The target is the Arabidopsis thaliana G-type lectin S-receptor-like kinase SD3-1 (SD31), represented by this sequence: EIQLGSKLVVGENTLWVSNNGDFALGFFNPPGLLNRFSIGIWFNSNSIPYDQRKVVWVAGAGVVVSDNSSYFELTRNGELVLFDSLLGVPVWNSKTNRFSVSSALLRDDGNLVLLKDREEIVWQSFG

The starting binder is an antibody Fv: VH: QVQLQESGPGLVKPSQTLSLTCSFSGFSLSTRGYYVGWIRQPSGKGLEWLAHIYYSGYTSYNPSLKSRLTISKDTSKNQVSLKITSVTAADTAVYFCARVRYDFWRGYTAMDVWGQGTLVTVSS VL: DIQMTQSTSSLSASVGDRVTITCRASQSISNYLSWYQQKPGKAVKLLIYDASNLETGVPSRFSGSGSGTDYTLTISSLQQEDFATYFCQQYDNYPLTFGQGTKLEIK

The two are predicted to dock like this:
Amino acid sequence: EIQLGSKLVVGENTLWVSNNGDFALGFFNPPGLLNRFSIGIWFNSNSIPYDQRKVVWVAGAGVVVSDNSSYFELTRNGELVLFDSLLGVPVWNSKTNRFSVSSALLRDDGNLVLLKDREEIVWQSFG
Amino acid sequence: QVQLQESGPGLVKPSQTLSLTCSFSGFSLSTRGYYVGWIRQPSGKGLEWLAHIYYSGYTSYNPSLKSRLTISKDTSKNQVSLKITSVTAADTAVYFCARVRYDFWRGYTAMDVWGQGTLVTVSS
Amino acid sequence: DIQMTQSTSSLSASVGDRVTITCRASQSISNYLSWYQQKPGKAVKLLIYDASNLETGVPSRFSGSGSGTDYTLTISSLQQEDFATYFCQQYDNYPLTFGQGTKLEIK
């Protein structure tokens, strides 16, 4: 379960992983772009090379940030925010600051959900 | 033992299509990991990137030449080809192919292995 | 287009010298910069990638540094085989662009 204040940073190669390990969320470089990174969810298998896996969801329908410690954060206000540190602006957010989000979960079906009271889904990546 | 080798016609007449082939060994474009690109160097001048291609078929072209360039691959033969249409004397150069590493986390990196180059002269 | 400038086109030096070659980008390139060595009749050789990372098999006398727009290649103790032309190249944005080169000649 992903706590408020949790952050992923371009270049640190850290991931949010589902409980059973089948799915991962993290930064990747979309092929054909230079110094541009998206947040995606993919099937997480050690036997599948990264560029052959299917990215099943991309934040903001493919918005990108540049390197320079850009980040993806579950803020203490309960928003998912993709922030471009070079430009100094957010490029996407979940718009959930009024939803009383207590945590996030990457479910074993690959759906990223935001939870109220650690139980009620108030936002989801597929929606 | 990663190796790339360019082959081409040596001499091409103006207005014709220049066709170049990069044959490589020690890696493949049938799966992930690499781009192959083309770079040229006119005599006494700097290097100019032309195009590159990834195993998936993604391509990028130098916009100053894009209307005249086509890059393609034949993964079964470990070859990448470049065509330049409507050539002029300005296209006279040594043409290099090079491999570029792709990393899912960092993306495109430097051109880590180059061929030795092939001279193409455009002359009537 | 990002222009890469190597202000020195030719340098003379002796074996054992410390040599510094500079490269300036027309905008910040976030360390997406490589250095290459070119000798007549030989394939171009990658020396440094990501501004400061030494490519496998390249002698440790080569090093790269810099950030933003200003980058340098240093050869700490020049060897006979280091007389060549050196190019920088950026890969921060398309089109990929090279510096015009710095030729290092024996004094």

The site centers on a target loop from N29 to N35, an aromatic patch of F28, W42 and Y50, and the neighboring acid D51. At the start, heavy F104 lies against the patch, heavy Y102 against the loop, and the light chain meets target L34, N35 and D67. Binder residues are marked heavy or light and numbered sequentially along each chain. All structures and outcomes here are computed, not measured.

Problem: What happens when CDR-H3 takes heavy Y102H and W105G?

Solution: The mutant ranks far worse, so the start remains the parent sequence. Heavy Y102 normally hydrogen-bonds to the target N29 backbone and touches P31, while heavy W105 covers target N13, L15 and Y50. Shrinking one ring and deleting the other probably removes important packing, but the mutant's pose is too uncertain to interpret.

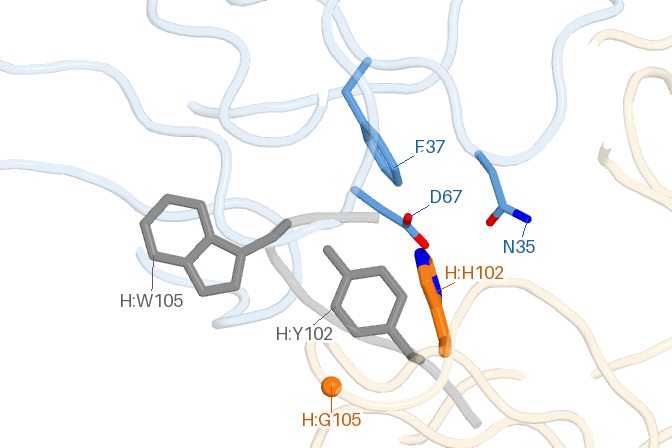
Heavy Y102H and W105G with the old binder overlaid on the new pose: old side chains gray, new orange, and target N35, F37 and D67 blue. Only one of the repeated predictions is pictured each time, with dashes for its possible hydrogen bonds; the description keeps to bonds found in a majority of the models.

Problem: How does heavy H52Y in CDR-H2 fare with heavy F104W and W105F in CDR-H3?

Solution: Predicted binding is improved, and this becomes the parent sequence. Heavy W104 keeps the aromatic patch and a backbone hydrogen bond with target N29, and its larger ring also reaches D51 and V55. Heavy F105 retains the tryptophan's partners and adds target W42, while heavy 52 makes no lasting contact either way. The exchanged rings may fill the patch better, though no mutation is isolated.

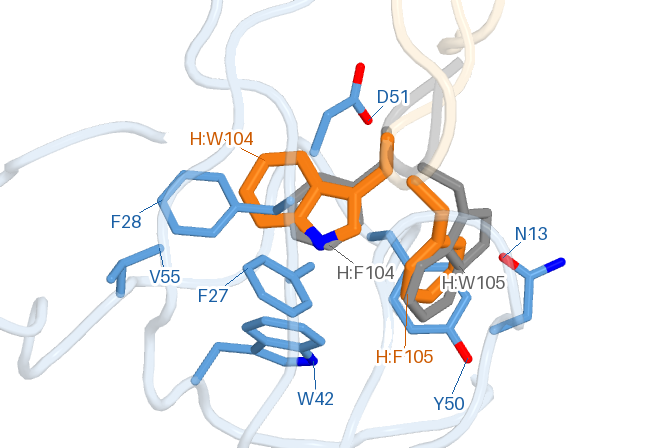
Heavy F104W and W105F with target N13, F28, W42, Y50, D51 and V55.

Problem: What follows from heavy R32S in CDR-H1, with heavy Y52H and S60Y in CDR-H2?

Solution: The ranking hardly moves, and the parent sequence stays. Serine at heavy 32 gives up arginine's packing against target P49, while heavy Y60 gains a hydrogen bond to the target G32 backbone. Loss and gain may cancel.

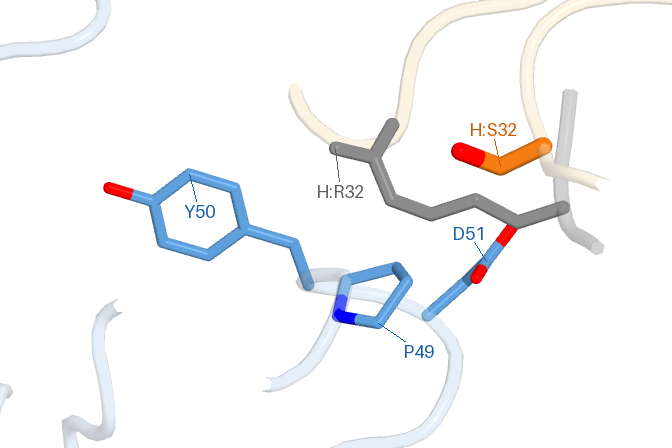
Heavy R32S beside target P49, Y50 and D51.

Problem: What do heavy Y58I in CDR-H2 and light D92N in CDR-L3 do together?

Solution: The modelled interface improves greatly, and both are carried forward. Heavy 58 shifts from target G32 to P31, whose nonpolar ring suits isoleucine. Heavy Y54 and Y102 also settle against that proline, although heavy Y54 and Y55 let go of target D51. Light 92 trades a salt bridge with target R36 for packing and a hydrogen bond with N35, a natural partner for a neutral amide. A closer fit around the loop plausibly explains the gain, but neither mutation can claim it alone.

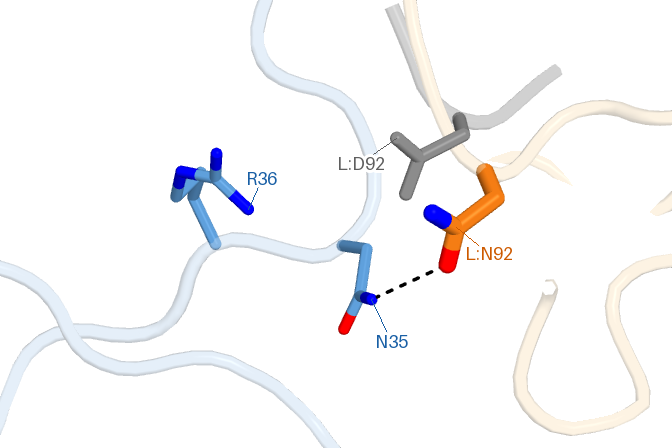
Light D92N with target N35 and R36.

Problem: How does heavy R32S fare alongside heavy V100I in CDR-H3?

Solution: Predicted binding is essentially unchanged, and neither is kept. Heavy S32 hydrogen-bonds to target D51, which the arginine only grazes, and heavy 100 stays out of steady contact. The new bond may merely replace one with water.

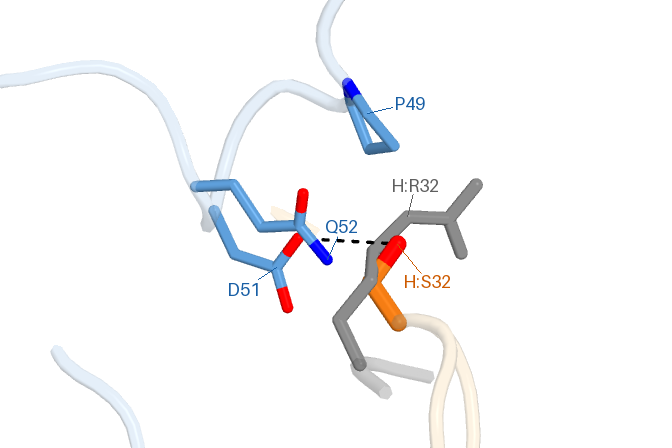
Heavy R32S near target P49, D51 and Q52.

Problem: What is the effect of heavy S56A in CDR-H2?

Solution: The mutant ranks about level with the parent sequence, which stays. Neither side chain holds on to the target, so the hydroxyl appears dispensable.

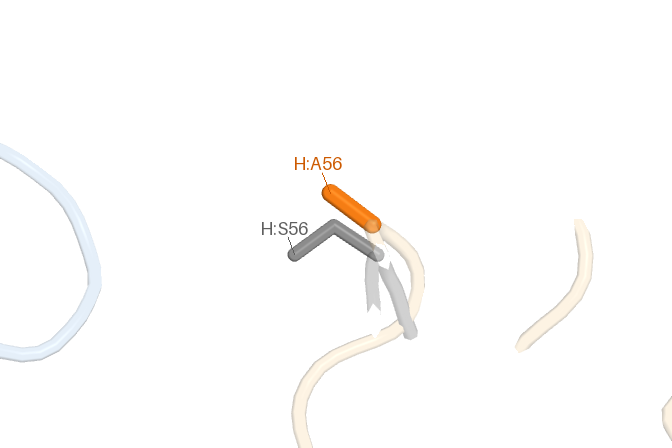
Heavy S56A, with no target residue close enough to draw.

Problem: What about heavy L29F in CDR-H1?

Solution: It is predicted to bind worse and is set aside. Neither residue engages the target, though elsewhere light Y94 loses its hydrogen bond to the target G32 backbone. The bulkier ring might shift the loops, but direct contacts offer no explanation.

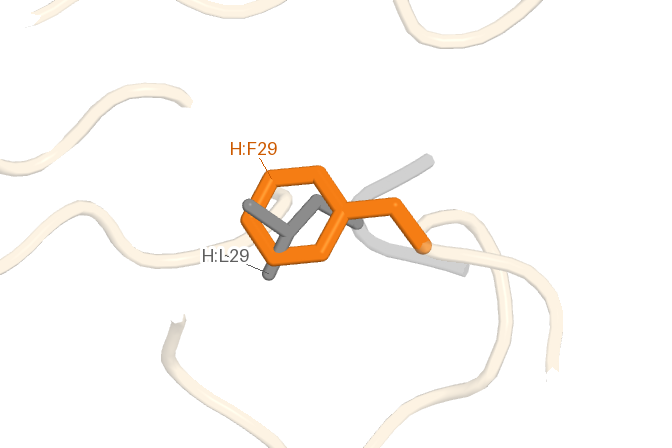
Heavy L29F, with no target residue nearby.

Problem: What does heavy Y52H do by itself?

Solution: Predicted binding stays about the same, and the parent sequence stands. Tyrosine only brushes target L34 and histidine has no stable partner, so little seems to be at stake.

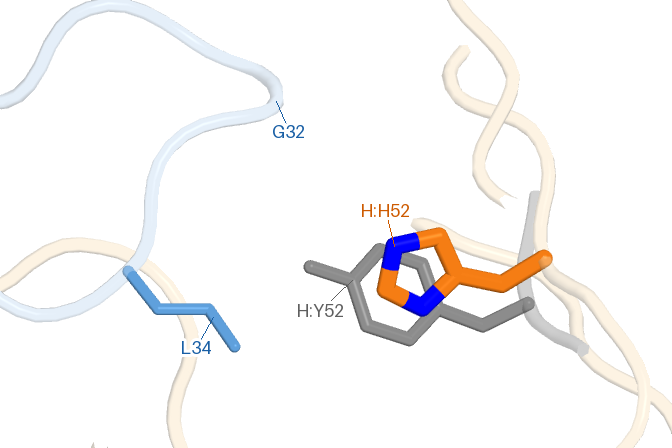
Heavy Y52H with target G32 and L34.

Problem: What comes of combining heavy L29F, R32S, Y52H and S60N across CDR-H1 and CDR-H2?

Solution: This mutant ranks slightly better and becomes the parent sequence. Heavy N60, longer than serine, reaches the target G32 backbone with a hydrogen bond. Heavy S32 only skims target D51 and Q52, and heavy F29 and H52 have no steady partners. The bond is the clearest change, but four simultaneous mutations leave the cause open.

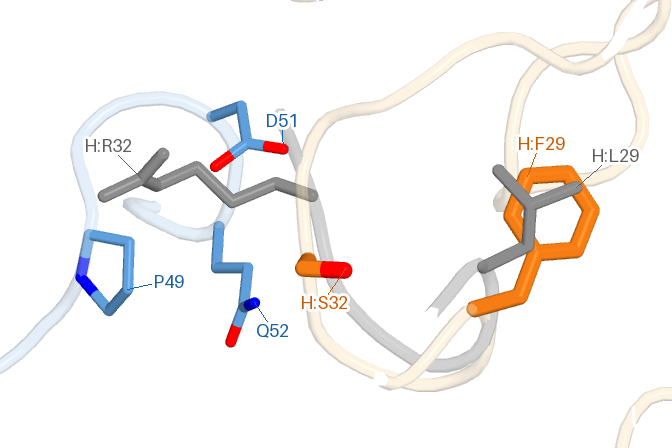
Heavy R32S and L29F with target P49, D51 and Q52.

Problem: How does heavy N60S fare with heavy T109E in CDR-H3?

Solution: The ranking is much the same, so neither is adopted. Heavy S60 loses the bond to target G32, and heavy 109 makes no lasting contact before or after. That bond therefore looks inessential, unless the glutamate compensates indirectly.

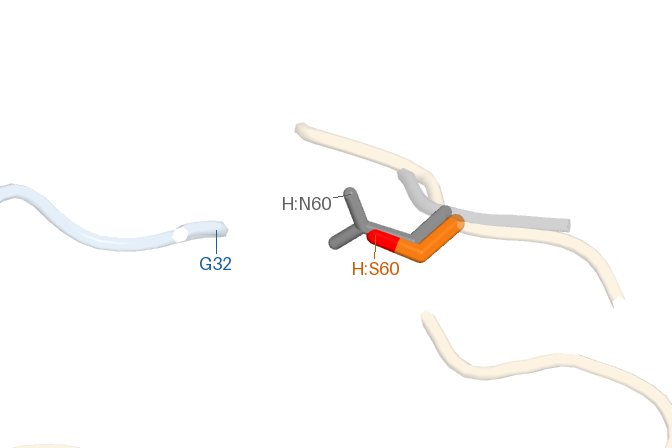
Heavy N60S beside target G32.

Problem: What happens with light S30L in CDR-L1?

Solution: The modelled interface is about as good as before, and the parent sequence stays. Serine grazes target N35 and N68, and leucine adds only a glancing touch of D67. This polar edge probably offers a hydrophobic side chain little to bury against.

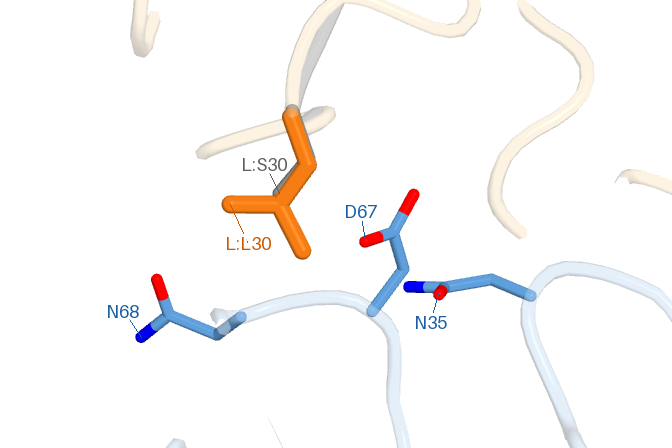
Light S30L near target N35, D67 and N68.

Problem: What results from light S30T together with heavy F29L and G37S in CDR-H1?

Solution: Predicted binding is effectively unchanged, and none is retained. Light T30 gains a hydrogen bond to target N35, while both heavy positions remain out of steady contact. Elsewhere, heavy S32 gains a bond to target D51 and heavy T31 loses one to Q52, so small shifts may balance.

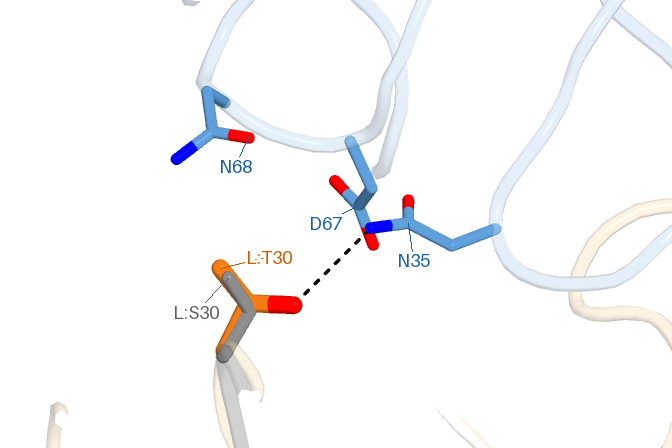
Light S30T with target N35, D67 and N68.

Problem: What does heavy V100I do alone?

Solution: It ranks about the same and is not kept. The extra methyl group finds no lasting target contact, and the rest of the interface holds still.

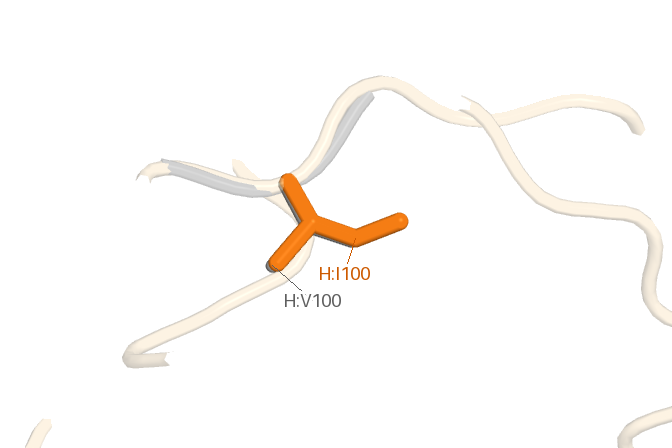
Heavy V100I, with no target residue in drawing range.

Problem: How does heavy T109E fare on its own?

Solution: Predicted binding barely changes, leaving the parent sequence in place. Like threonine, the glutamate has no steady target partner, and heavy Y35 loses its packing against target G32 at no evident cost. This suggests that heavy N60S is also close to neutral in the earlier pair.

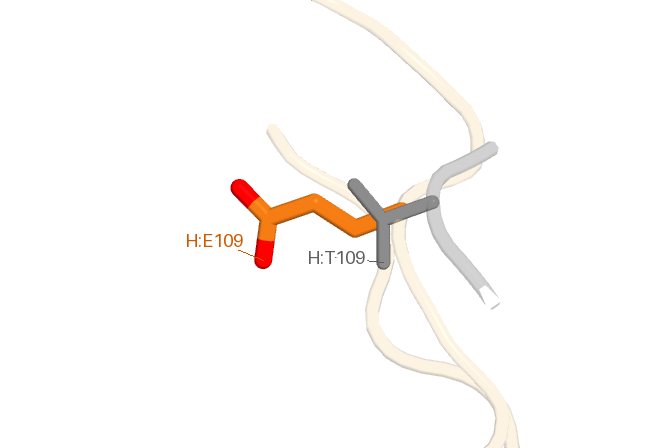
Heavy T109E, with no target residue close by.

The best design carries heavy L29F, R32S, Y58I, S60N, F104W and W105F, plus light D92N, with heavy 52 back at histidine. It ranks far better than the start and has a confidently modelled interface: VH: QVQLQESGPGLVKPSQTLSLTCSFSGFSFSTSGYYVGWIRQPSGKGLEWLAHIYYSGITNYNPSLKSRLTISKDTSKNQVSLKITSVTAADTAVYFCARVRYDWFRGYTAMDVWGQGTLVTVSS VL: DIQMTQSTSSLSASVGDRVTITCRASQSISNYLSWYQQKPGKAVKLLIYDASNLETGVPSRFSGSGSGTDYTLTISSLQQEDFATYFCQQYNNYPLTFGQGTKLEIK

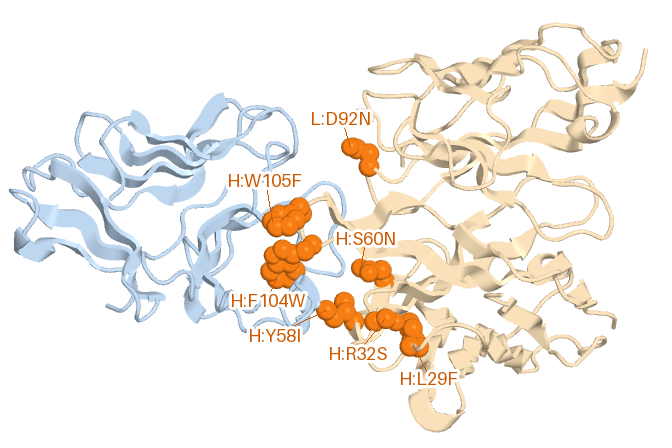
The final complex, with the target pale blue, the binder pale orange and side chains that differ from the start as orange spheres.

The predictions favor an aromatic CDR-H3. Tryptophan at heavy 104 spans target F28, W42, Y50, D51 and V55, phenylalanine at heavy 105 shares the patch, and tyrosine at heavy 102 holds target N29 and P31. Around the loop, they favor nonpolar isoleucine at heavy 58 against target P31, paired with a neutral amide at light 92 for target N35. These preferences come from grouped mutations, so individual shares are uncertain.

Polar contacts surround this core in the model. Heavy Y35, heavy N60 and light Y94 hydrogen-bond to the target G32 backbone, heavy Y54 and Y55 to target D51, and light Y32 to target D67, which also forms a salt bridge with heavy R106.

Extra hydrogen bonds at the rim and mutations away from the target bring little predicted gain, and the effect of heavy F29 appears to depend on the surrounding sequence. The clearest thing to avoid is stripping aromatic bulk from heavy 102 and 105 together.